# Fitting a nanobody to a bacterial DUF3850 protein

An arginine stands out at this binding site, a positive charge on a helix it shares with glutamates. Nearby lie strands bearing acidic and aromatic side chains, and a loop with an exposed proline. The target is a bacterial DUF3850 domain-containing protein, and the binder is a nanobody.

Target sequence: MSFGITKTIPADEGMERVDGLYDGSVQEFEFHMAGQPSKLQVGDYVYTIFQHHIRGRLKIKEFKGGATNPKSGKPRTLVYVEAPGDKLAEPIPRKGHQGTRYYDGADWPA

Starting nanobody: QVQLVESGGGLVQPGGSLRLSCAASGFEFDFFSMNWYRQVPGQGLEWVTSISVLGSPFYADSVKGRFTVSRDNPKSTVSLQMNSLKPEDTGVYYCMARFPFDPEDAHWGQGTQVTVSS

Backbone model:
Amino acid sequence: MSFGITKTIPADEGMERVDGLYDGSVQEFEFHMAGQPSKLQVGDYVYTIFQHHIRGRLKIKEFKGGATNPKSGKPRTLVYVEAPGDKLAEPIPRKGHQGTRYYDGADWPA
Amino acid sequence: QVQLVESGGGLVQPGGSLRLSCAASGFEFDFFSMNWYRQVPGQGLEWVTSISVLGSPFYADSVKGRFTVSRDNPKSTVSLQMNSLKPEDTGVYYCMARFPFDPEDAHWGQGTQVTVSS
């Protein structure tokens, strides 16, 4: 089981942007989430959803606090990941969502 | 108040170079993904390049190897060095900031015109 979170990549980012997380062109990247990641640990995963499919996952290496949403004033935590991630050859159907959802990795191939 | 102001556009011959700049204010620049898009005449808005919070650059295939994005967090600026320009690069270039992959809170500049013509 590979615990983590799902994050939806907006459609206007394009597949080339998504592929860049997995093709070795970069060595690190970040996501963010609201609040504090009380259930999430270094070594857990961020699973990317794009065009209604899980496309892959990236391993979490660090959390960074201190960010603030400029509209709401509420705190955000940056979630730093190692890149490239693990890309799925066969994407898993998964409806996108706003924000962050915990995910137990049950559908991830063994 | 979030503001993004692009500059550095102009008229250049094919094969030439331009350097675009985007000055940001009104938000914590260091925590935002910075993006360049372009509006090409007769076409929709096209993603050109992004630079992550950690400084990781991403490029559309059409510009890879010719364009270089960079950010200067102390100065709250992002820059786009455009080399080997082609007529197909003609368009209005927009700077955009948002938290990484946040669909609701994109902040856009007014754009700067780039024209590549003999």
């Amino acid at each position: 089981m590979s615990f983590g979170i799902t994050k939806t990549i907006p459609a206007d980012e394009g597949m080339e942007r998504v592929d860049g997380l997995y093709d070795g062109s970069v060595q690190e990247f970040e996501f963010h989430m609201a609040g504090q990641p009380s259930k999430l640990q270094v070594g857990d995963y961020v699973y990317t959803i794009f065009q209604h499919h899980i496309r892959g996952r990236l391993k979490i290496k660090e959390f960074k606090g201190g960010a603030t949403n400029p509209k709401s004033g509420k705190p955000r935590t940056l979630v730093y990941v190692e890149a490239p991630g693990d890309k799925l050859a066969e994407p898993i159907p998964r409806k996108g969502h706003q924000g962050t959802r915990y995910y137990d990795g049950a559908d991830w191939p063994a | 108040q979030v503001q993004l102001v692009e500059s550095g556009g102009g008229l250049v011959q094919p094969g030439g170079s331009l350097r675009l700049s985007c000055a940001a204010s009104g938000f914590e620049f260091d925590f935002f993904s910075m993006n360049w898009y372009r509006q090409v005449p007769g076409q929709g808005l096209e993603w050109v390049t992004s630079i992550s919070v950690l400084g990781s650059p991403f490029y559309a295939d059409s510009v890879k190897g010719r364009f270089t994005v960079s950010r200067d967090n102390p100065k709250s600026t992002v820059s786009l060095q455009m080399n080997s320009l082609k007529p197909e690069d003609t368009g209005v270039y927009y700077c955009m900031a948002r938290f990484p992959f946040d669909p609701e809170d994109a902040h856009w500049g007014q754009g700067t015109q780039v024209t590549v013509s003999s």

All structures and binding outcomes here are computed, and none has been measured. Residues are numbered sequentially along each chain, without an antibody numbering scheme. Each candidate mutates the running best, initially the starting nanobody, and is compared with it. Mutations always belong to the binder.

## The binding loops and the target's strands

Problem: What happens with Ser56Met in CDR2 and Asp102Arg in CDR3?

Solution: The candidate ranks far lower and is dropped. Binder Ser56 touched target Val26 and hydrogen-bonded to the backbone of target Glu28, while binder Asp102 lay against target His32. Both replacements are larger, and one reverses a charge. The mutant cannot be placed reliably on the target, so no new contacts explain the result.

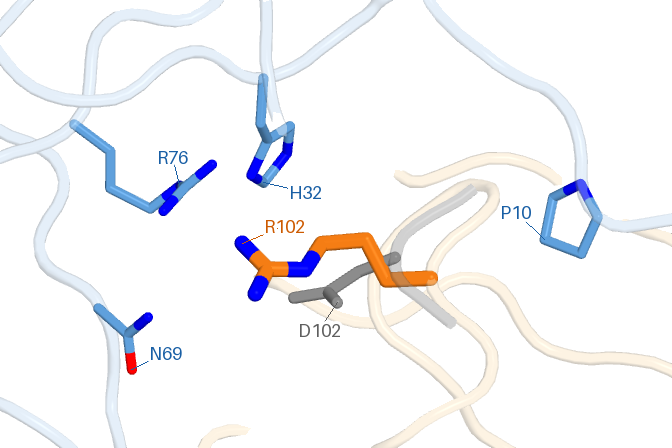
Asp102Arg is shown with the old side chain in gray, the new one in orange, and target Pro10, His32, Asn69 and Arg76 in blue. Throughout, dashed lines are the polar contacts of just the one model drawn; the discussion ignores those that don't recur across predictions.

Problem: How does the design fare with Glu28Tyr in CDR1 and Leu54Phe in CDR2?

Solution: It ranks far lower, and neither mutation is kept. Binder Glu28 hydrogen-bonded to the backbone of target Thr68, and binder Leu54 rested on target Glu28, Phe29 and Tyr80. Bulky rings may fit poorly here, but without a dependable modelled complex that remains a guess.

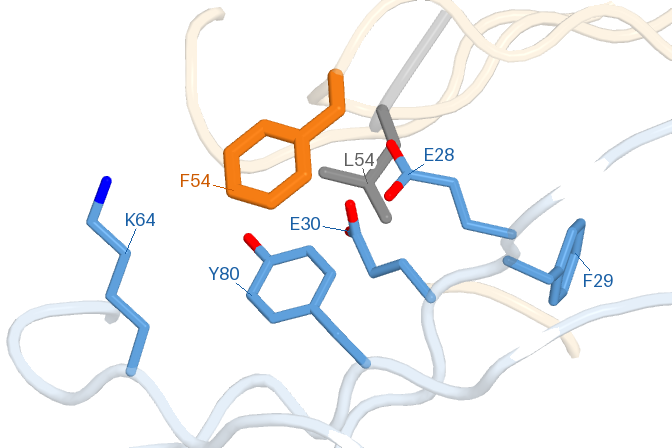
Leu54Phe is shown with target Glu28, Phe29, Glu30 and Tyr80.

Problem: What follows from Phe31Val in CDR1 together with Leu54His?

Solution: This pair ranks lower and is set aside. Binder Val31 still meets target Ala67 and Leu78 but no longer reaches Gly66. Binder His54 stays against target Glu28 and Tyr80, giving up the Phe29 contact and a backbone hydrogen bond to Glu30. Either loss of coverage could be responsible.

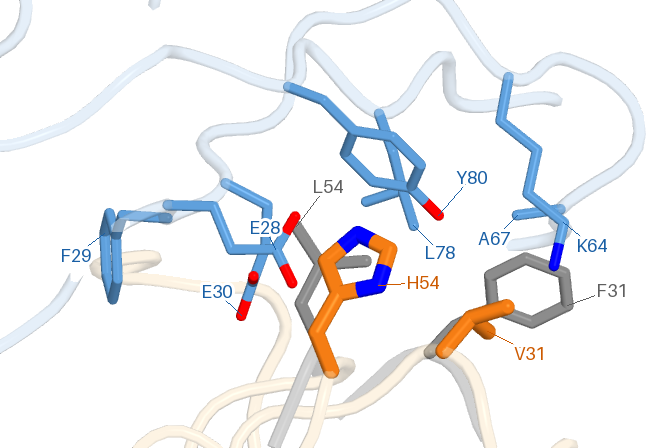
Phe31Val and Leu54His appear with target Glu28, Phe29, Ala67, Leu78 and Tyr80.

Problem: Where do Leu54Arg and Ser56Asn, both in CDR2, place the design?

Solution: It ranks far higher and becomes the running best. Like leucine, binder Arg54 touches target Glu28 and Tyr80, but it also forms salt bridges with Glu28 and Glu62. Binder Asn56 stays beside target Val26 without serine's hydrogen bond. Matching the acidic patch probably outweighs repulsion from nearby target Lys61, although neither mutation is tested alone.

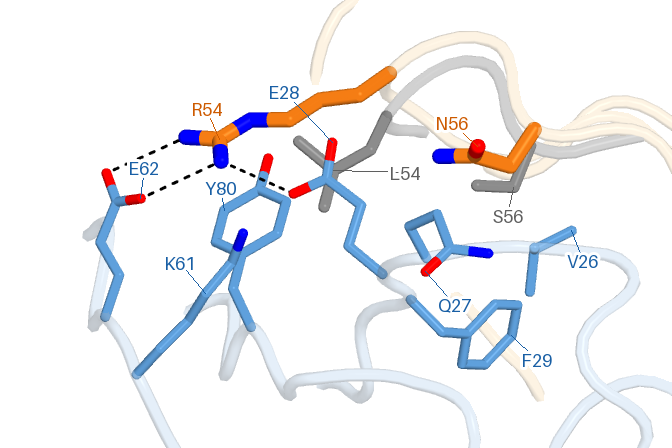
Leu54Arg and Ser56Asn appear with target Val26, Glu28, Lys61, Glu62 and Tyr80.

## CDR1 and CDR3 around the target's proline loop

Problem: What comes of Phe27Leu in CDR1 with Asp102Lys and Asp105Asn in CDR3?

Solution: The candidate ranks lower and is discarded. Binder Leu27 loses the ring's contact with target Pro70. Binder Lys102 still touches target His32 but brings a positive charge near Arg76, while binder Asn105 preserves a hydrogen bond to target Asn69. Lost nonpolar contact and charge repulsion are both plausible costs.

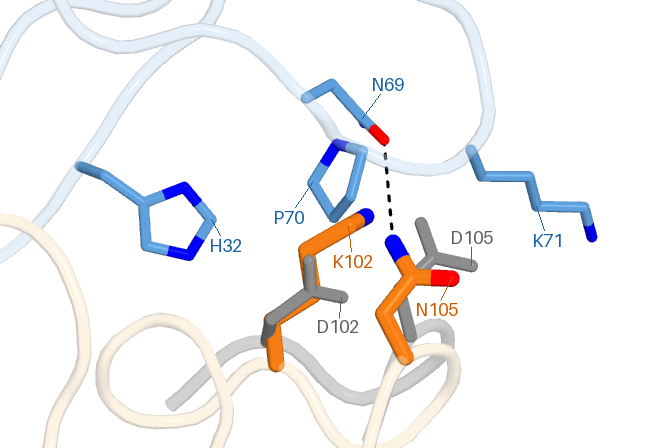
Asp102Lys and Asp105Asn are drawn with target His32, Asn69, Pro70 and Lys71.

Problem: How do Phe32Leu in CDR1 and Phe99Ile and Asp102Met in CDR3 fare?

Solution: Together they rank lower, so the running best stands. Binder Leu32 lets go of target Pro70, and binder Met102 leaves target His32 to graze Arg76. Binder Phe99 spanned target His32, Ala67, Thr68, Asn69 and Arg76, whereas isoleucine reaches only His32 and Pro70. Branched side chains seem to cover this surface less well than flat rings.

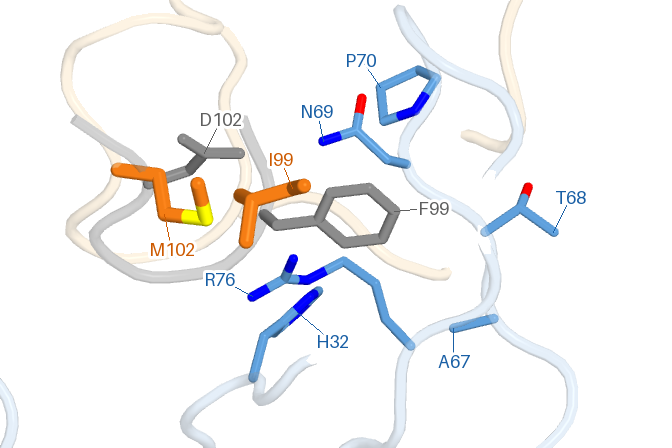
Phe99Ile and Asp102Met are drawn with target His32, Asn69, Pro70 and Arg76.

Problem: What is the effect of Glu28Gln in CDR1 with Arg98Lys in CDR3?

Solution: The design ranks higher, and both mutations carry forward. Binder Gln28 keeps the hydrogen bond to the backbone of target Thr68 and adds one to that of Gly66. Its amide can both donate and accept hydrogen bonds, which may suit exposed backbone. Binder Lys98 retains the salt bridge to target Glu13 but loses Asp12 and Pro10. Binder Asp30 also gains a salt bridge to target Lys64, so the credit cannot be assigned cleanly.

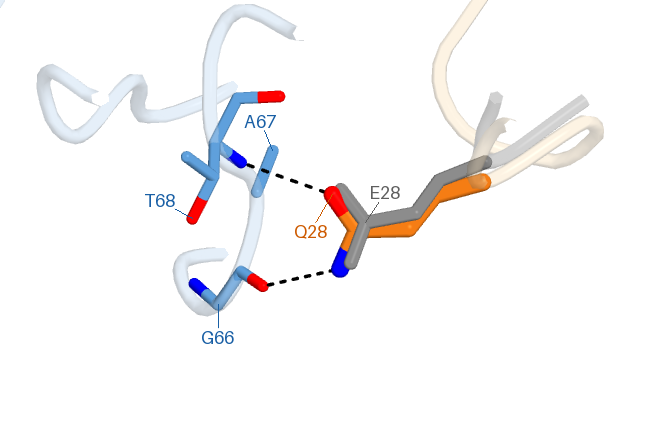
Glu28Gln is shown beside target Gly66, Ala67 and Thr68.

## The target's helix and the binder's aromatic contacts

Problem: What do Ser50Asp and Pro57Ala do in CDR2?

Solution: The candidate ranks about level and is not adopted. Binder Asp50 turns serine's hydrogen bond with target Arg17 into a salt bridge, but it also approaches negatively charged Glu13. Attraction and repulsion may offset each other. Binder Ala57 loses only a glancing contact with target Val26.

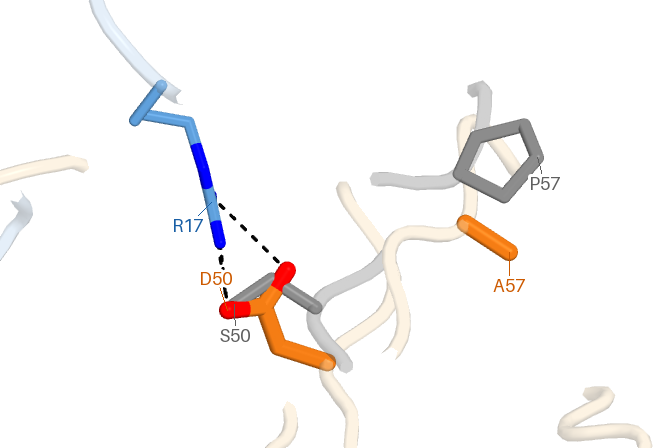
Ser50Asp and Pro57Ala are shown with target Arg17.

Problem: How does the design respond to Phe32Tyr, Phe58Asn and Asp105Gly, one in each CDR?

Solution: It ranks far lower, and none is retained. Binder Phe58 covered target Gly20, Val26 and Phe29, where the small, polar asparagine finds no lasting contact. Binder Tyr32 only brushes target Pro70. Binder Gly105, lacking a side chain, forfeits the hydrogen bond to target Asn69 and the salt bridge to Lys71. All of these losses may contribute.

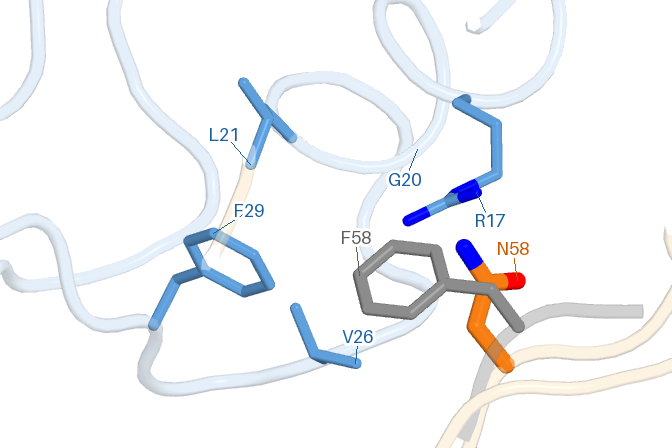
Phe58Asn appears with target Arg17, Gly20, Val26 and Phe29.

Problem: What happens when Phe31Gly accompanies Phe58Ser?

Solution: The result ranks far lower and is dropped. Binder Phe31 lay along target Lys64 through Ala67 and against Leu78, and glycine holds none of that surface. Binder Ser58 merely skims target Val26. New hydrogen bonds elsewhere, including binder Ser33 to target Glu30, apparently cannot make up for the rings.

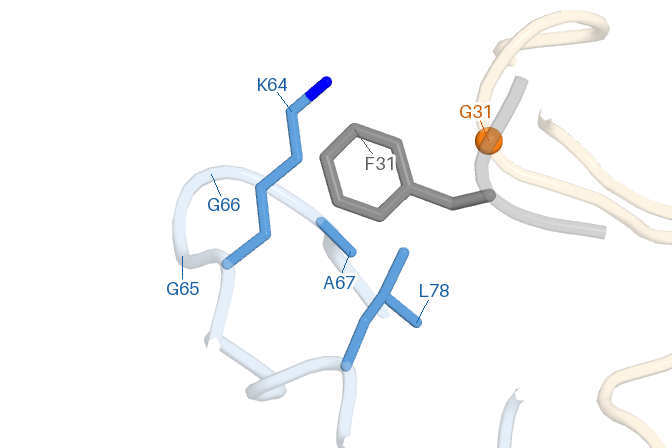
Phe31Gly appears with target Lys64, Gly65, Gly66, Ala67 and Leu78.

Problem: Where does a candidate with Asp30Phe in CDR1 and Phe99Leu in CDR3 land?

Solution: It ranks lower, leaving the running best unchanged. Binder Phe30 gives up the salt bridge to target Lys64 and finds no stable partner. Binder Leu99 keeps target His32 but loses Ala67, Asn69 and Arg76. Extra hydrophobic surface is unlikely to help unless it actually meets the target.

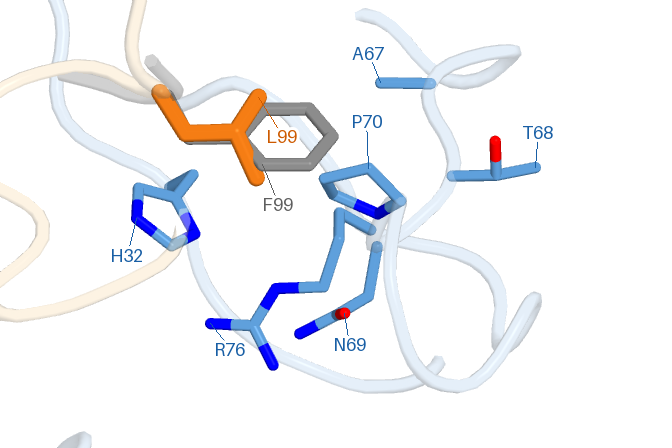
Phe99Leu is drawn with target His32, Ala67, Asn69 and Arg76.

Problem: What about Gln28Leu combined with Phe99Gln?

Solution: This candidate ranks lower and is not kept. Binder Leu28 has no polar tip, and the hydrogen bonds to the target backbone at Gly66 and Thr68 disappear. Binder Gln99 trades the ring's broad contact for hydrogen bonds to target Arg76 and the Thr68 backbone. These seem insufficient compensation, perhaps because polar groups must shed water to form them.

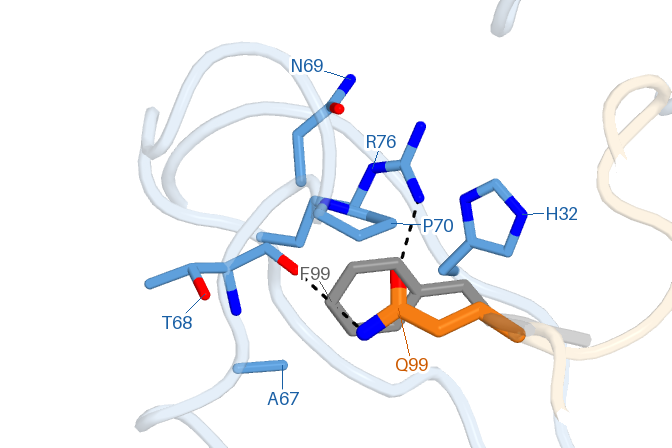
Phe99Gln is drawn with target His32, Thr68, Asn69 and Arg76.

## CDR2 and CDR1 along the target's strands

Problem: How do Asn56Glu and Phe58Val affect the design?

Solution: The pair ranks far lower and is discarded. Binder Glu56 still touches target Val26, but binder Val58 hardly reaches that residue and loses target Gly20 and Phe29. Nonpolar character alone may be inadequate at binder position 58, although the added negative charge near an acidic strand could also matter.

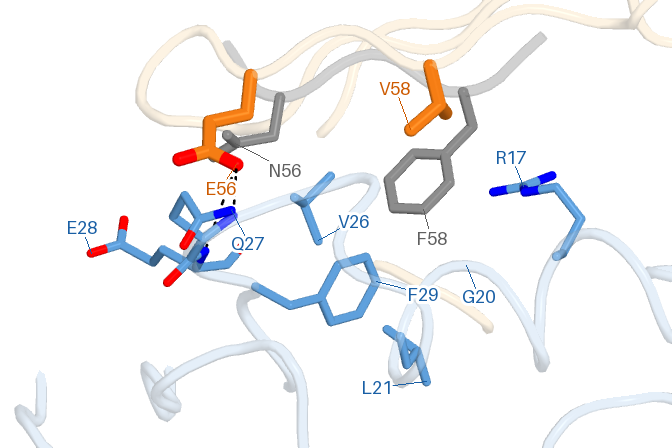
Phe58Val and Asn56Glu are shown with target Gly20, Val26, Glu28 and Phe29.

Problem: What results from Ser50Asp and Val53Thr in CDR2 with Pro103Asp in CDR3?

Solution: The candidate ranks higher and takes over as the running best. Binder Thr53 preserves valine's contacts with target Glu30 and Leu78, while its hydroxyl adds hydrogen bonds to Glu30 and Tyr80. Binder Asp103 settles against target Pro10, which proline only grazed. Binder Asp50 again pairs with target Arg17 near Glu13. Because the earlier Ser50Asp candidate ranked level, the other mutations are likelier contributors, with threonine offering the clearest chemical explanation.

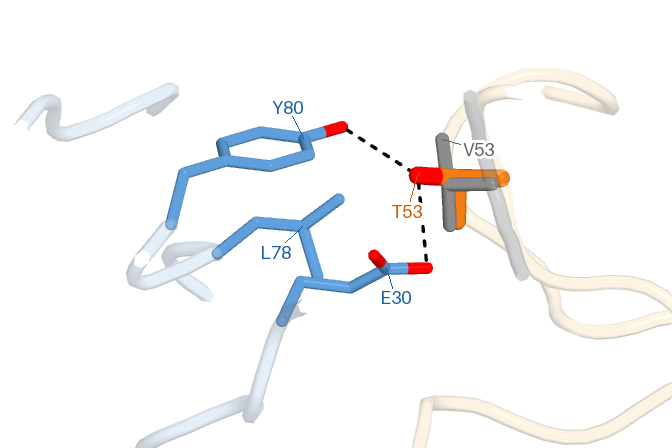
Val53Thr is shown with target Glu30, Leu78 and Tyr80.

Problem: What follows from Phe31Leu and Asp102Ser?

Solution: The design ranks lower, and both are set aside. Binder Leu31 holds target Lys64, Ala67 and Leu78 but loses Gly65. Binder Ser102 touches target His32 as aspartate did. The contact changes are modest, so either the missing ring or the missing charge might account for the drop.

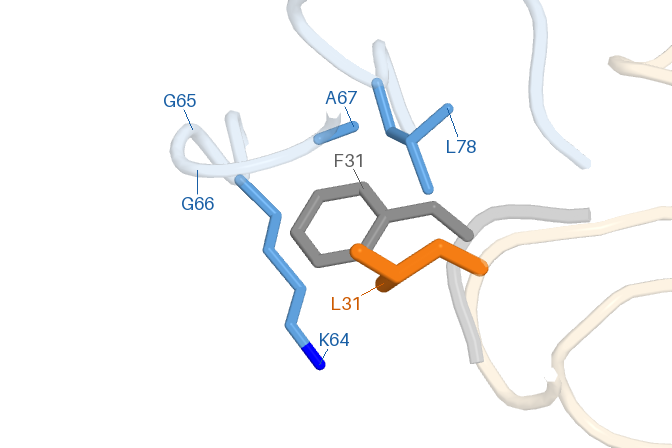
Phe31Leu appears with target Lys64, Gly65, Ala67 and Leu78.

Problem: How does the combination of Phe31Tyr, Arg54Tyr and Asp102Glu fare?

Solution: It ranks far lower and is not carried forward. Binder Tyr31 adds a hydrogen bond to the backbone of target Gly65, and binder Glu102 adds one to target His32 plus a salt bridge to Arg76. Binder Tyr54 touches target Glu28 and Tyr80 and hydrogen-bonds to Glu62, but arginine's salt bridges are gone. That loss may outweigh the gains, though the mutations are not separated.

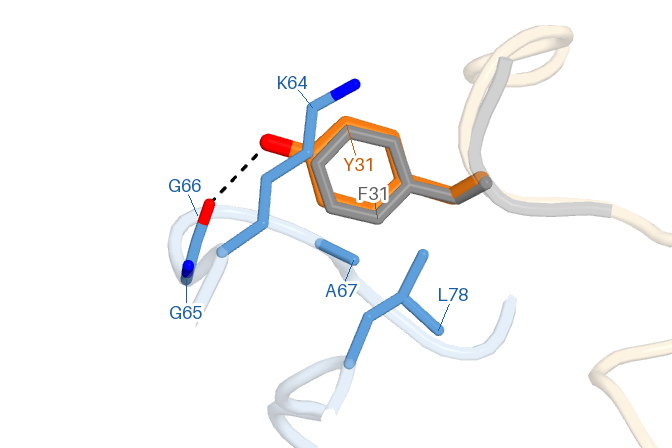
Phe31Tyr appears with target Lys64, Gly65, Gly66, Ala67 and Leu78.

## The whole interface

The overall best design carries Glu28Gln, Ser50Asp, Val53Thr, Leu54Arg, Ser56Asn, Arg98Lys and Pro103Asp. It ranks far higher than the starting nanobody, and its interface is predicted with confidence.

Final nanobody: QVQLVESGGGLVQPGGSLRLSCAASGFQFDFFSMNWYRQVPGQGLEWVTDISTRGNPFYADSVKGRFTVSRDNPKSTVSLQMNSLKPEDTGVYYCMAKFPFDDEDAHWGQGTQVTVSS

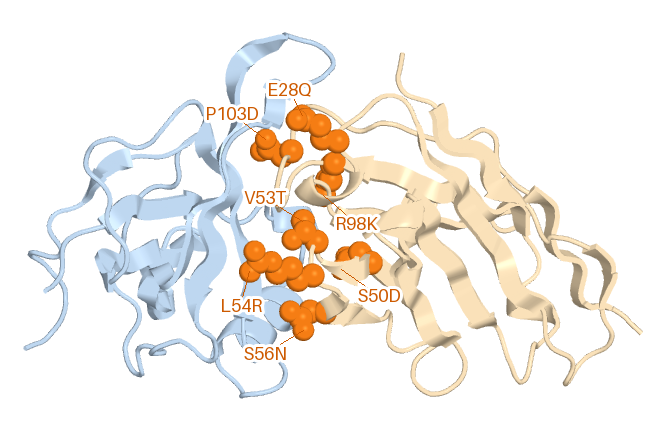
The final complex shows the target in pale blue and the binder in pale orange, with side chains that differ from the start as orange spheres.

The predictions favor phenylalanine at binder positions 31, 58 and 99. In the final model, the first lies over target Ala67 and Leu78, the second against target Glu16 and Arg17, and the third among target His32, Asn69 and Arg76. Every candidate replacing one ranks lower, though always alongside other mutations. Binder Phe32 covers target Pro70, and binder Pro100 and Phe101, never varied, make broad contact around target Phe31.

Around these rings, the predictions favor polar groups with matching partners. Binder position 54 suits an arginine facing target Glu28 and Glu62, position 53 a small hydroxyl side chain by target Glu30 and Tyr80, and position 28 an amide against the target backbone. Aspartates at binder positions 30 and 105 pair with target Lys64 and Lys71.

They disfavor shrinking the aromatic contacts, removing those charge pairs, or placing a positive charge at binder position 102 near target Arg76. An added salt bridge or hydrogen bond does not by itself ensure stronger predicted binding, so weigh it against neighboring charges and the contacts given up.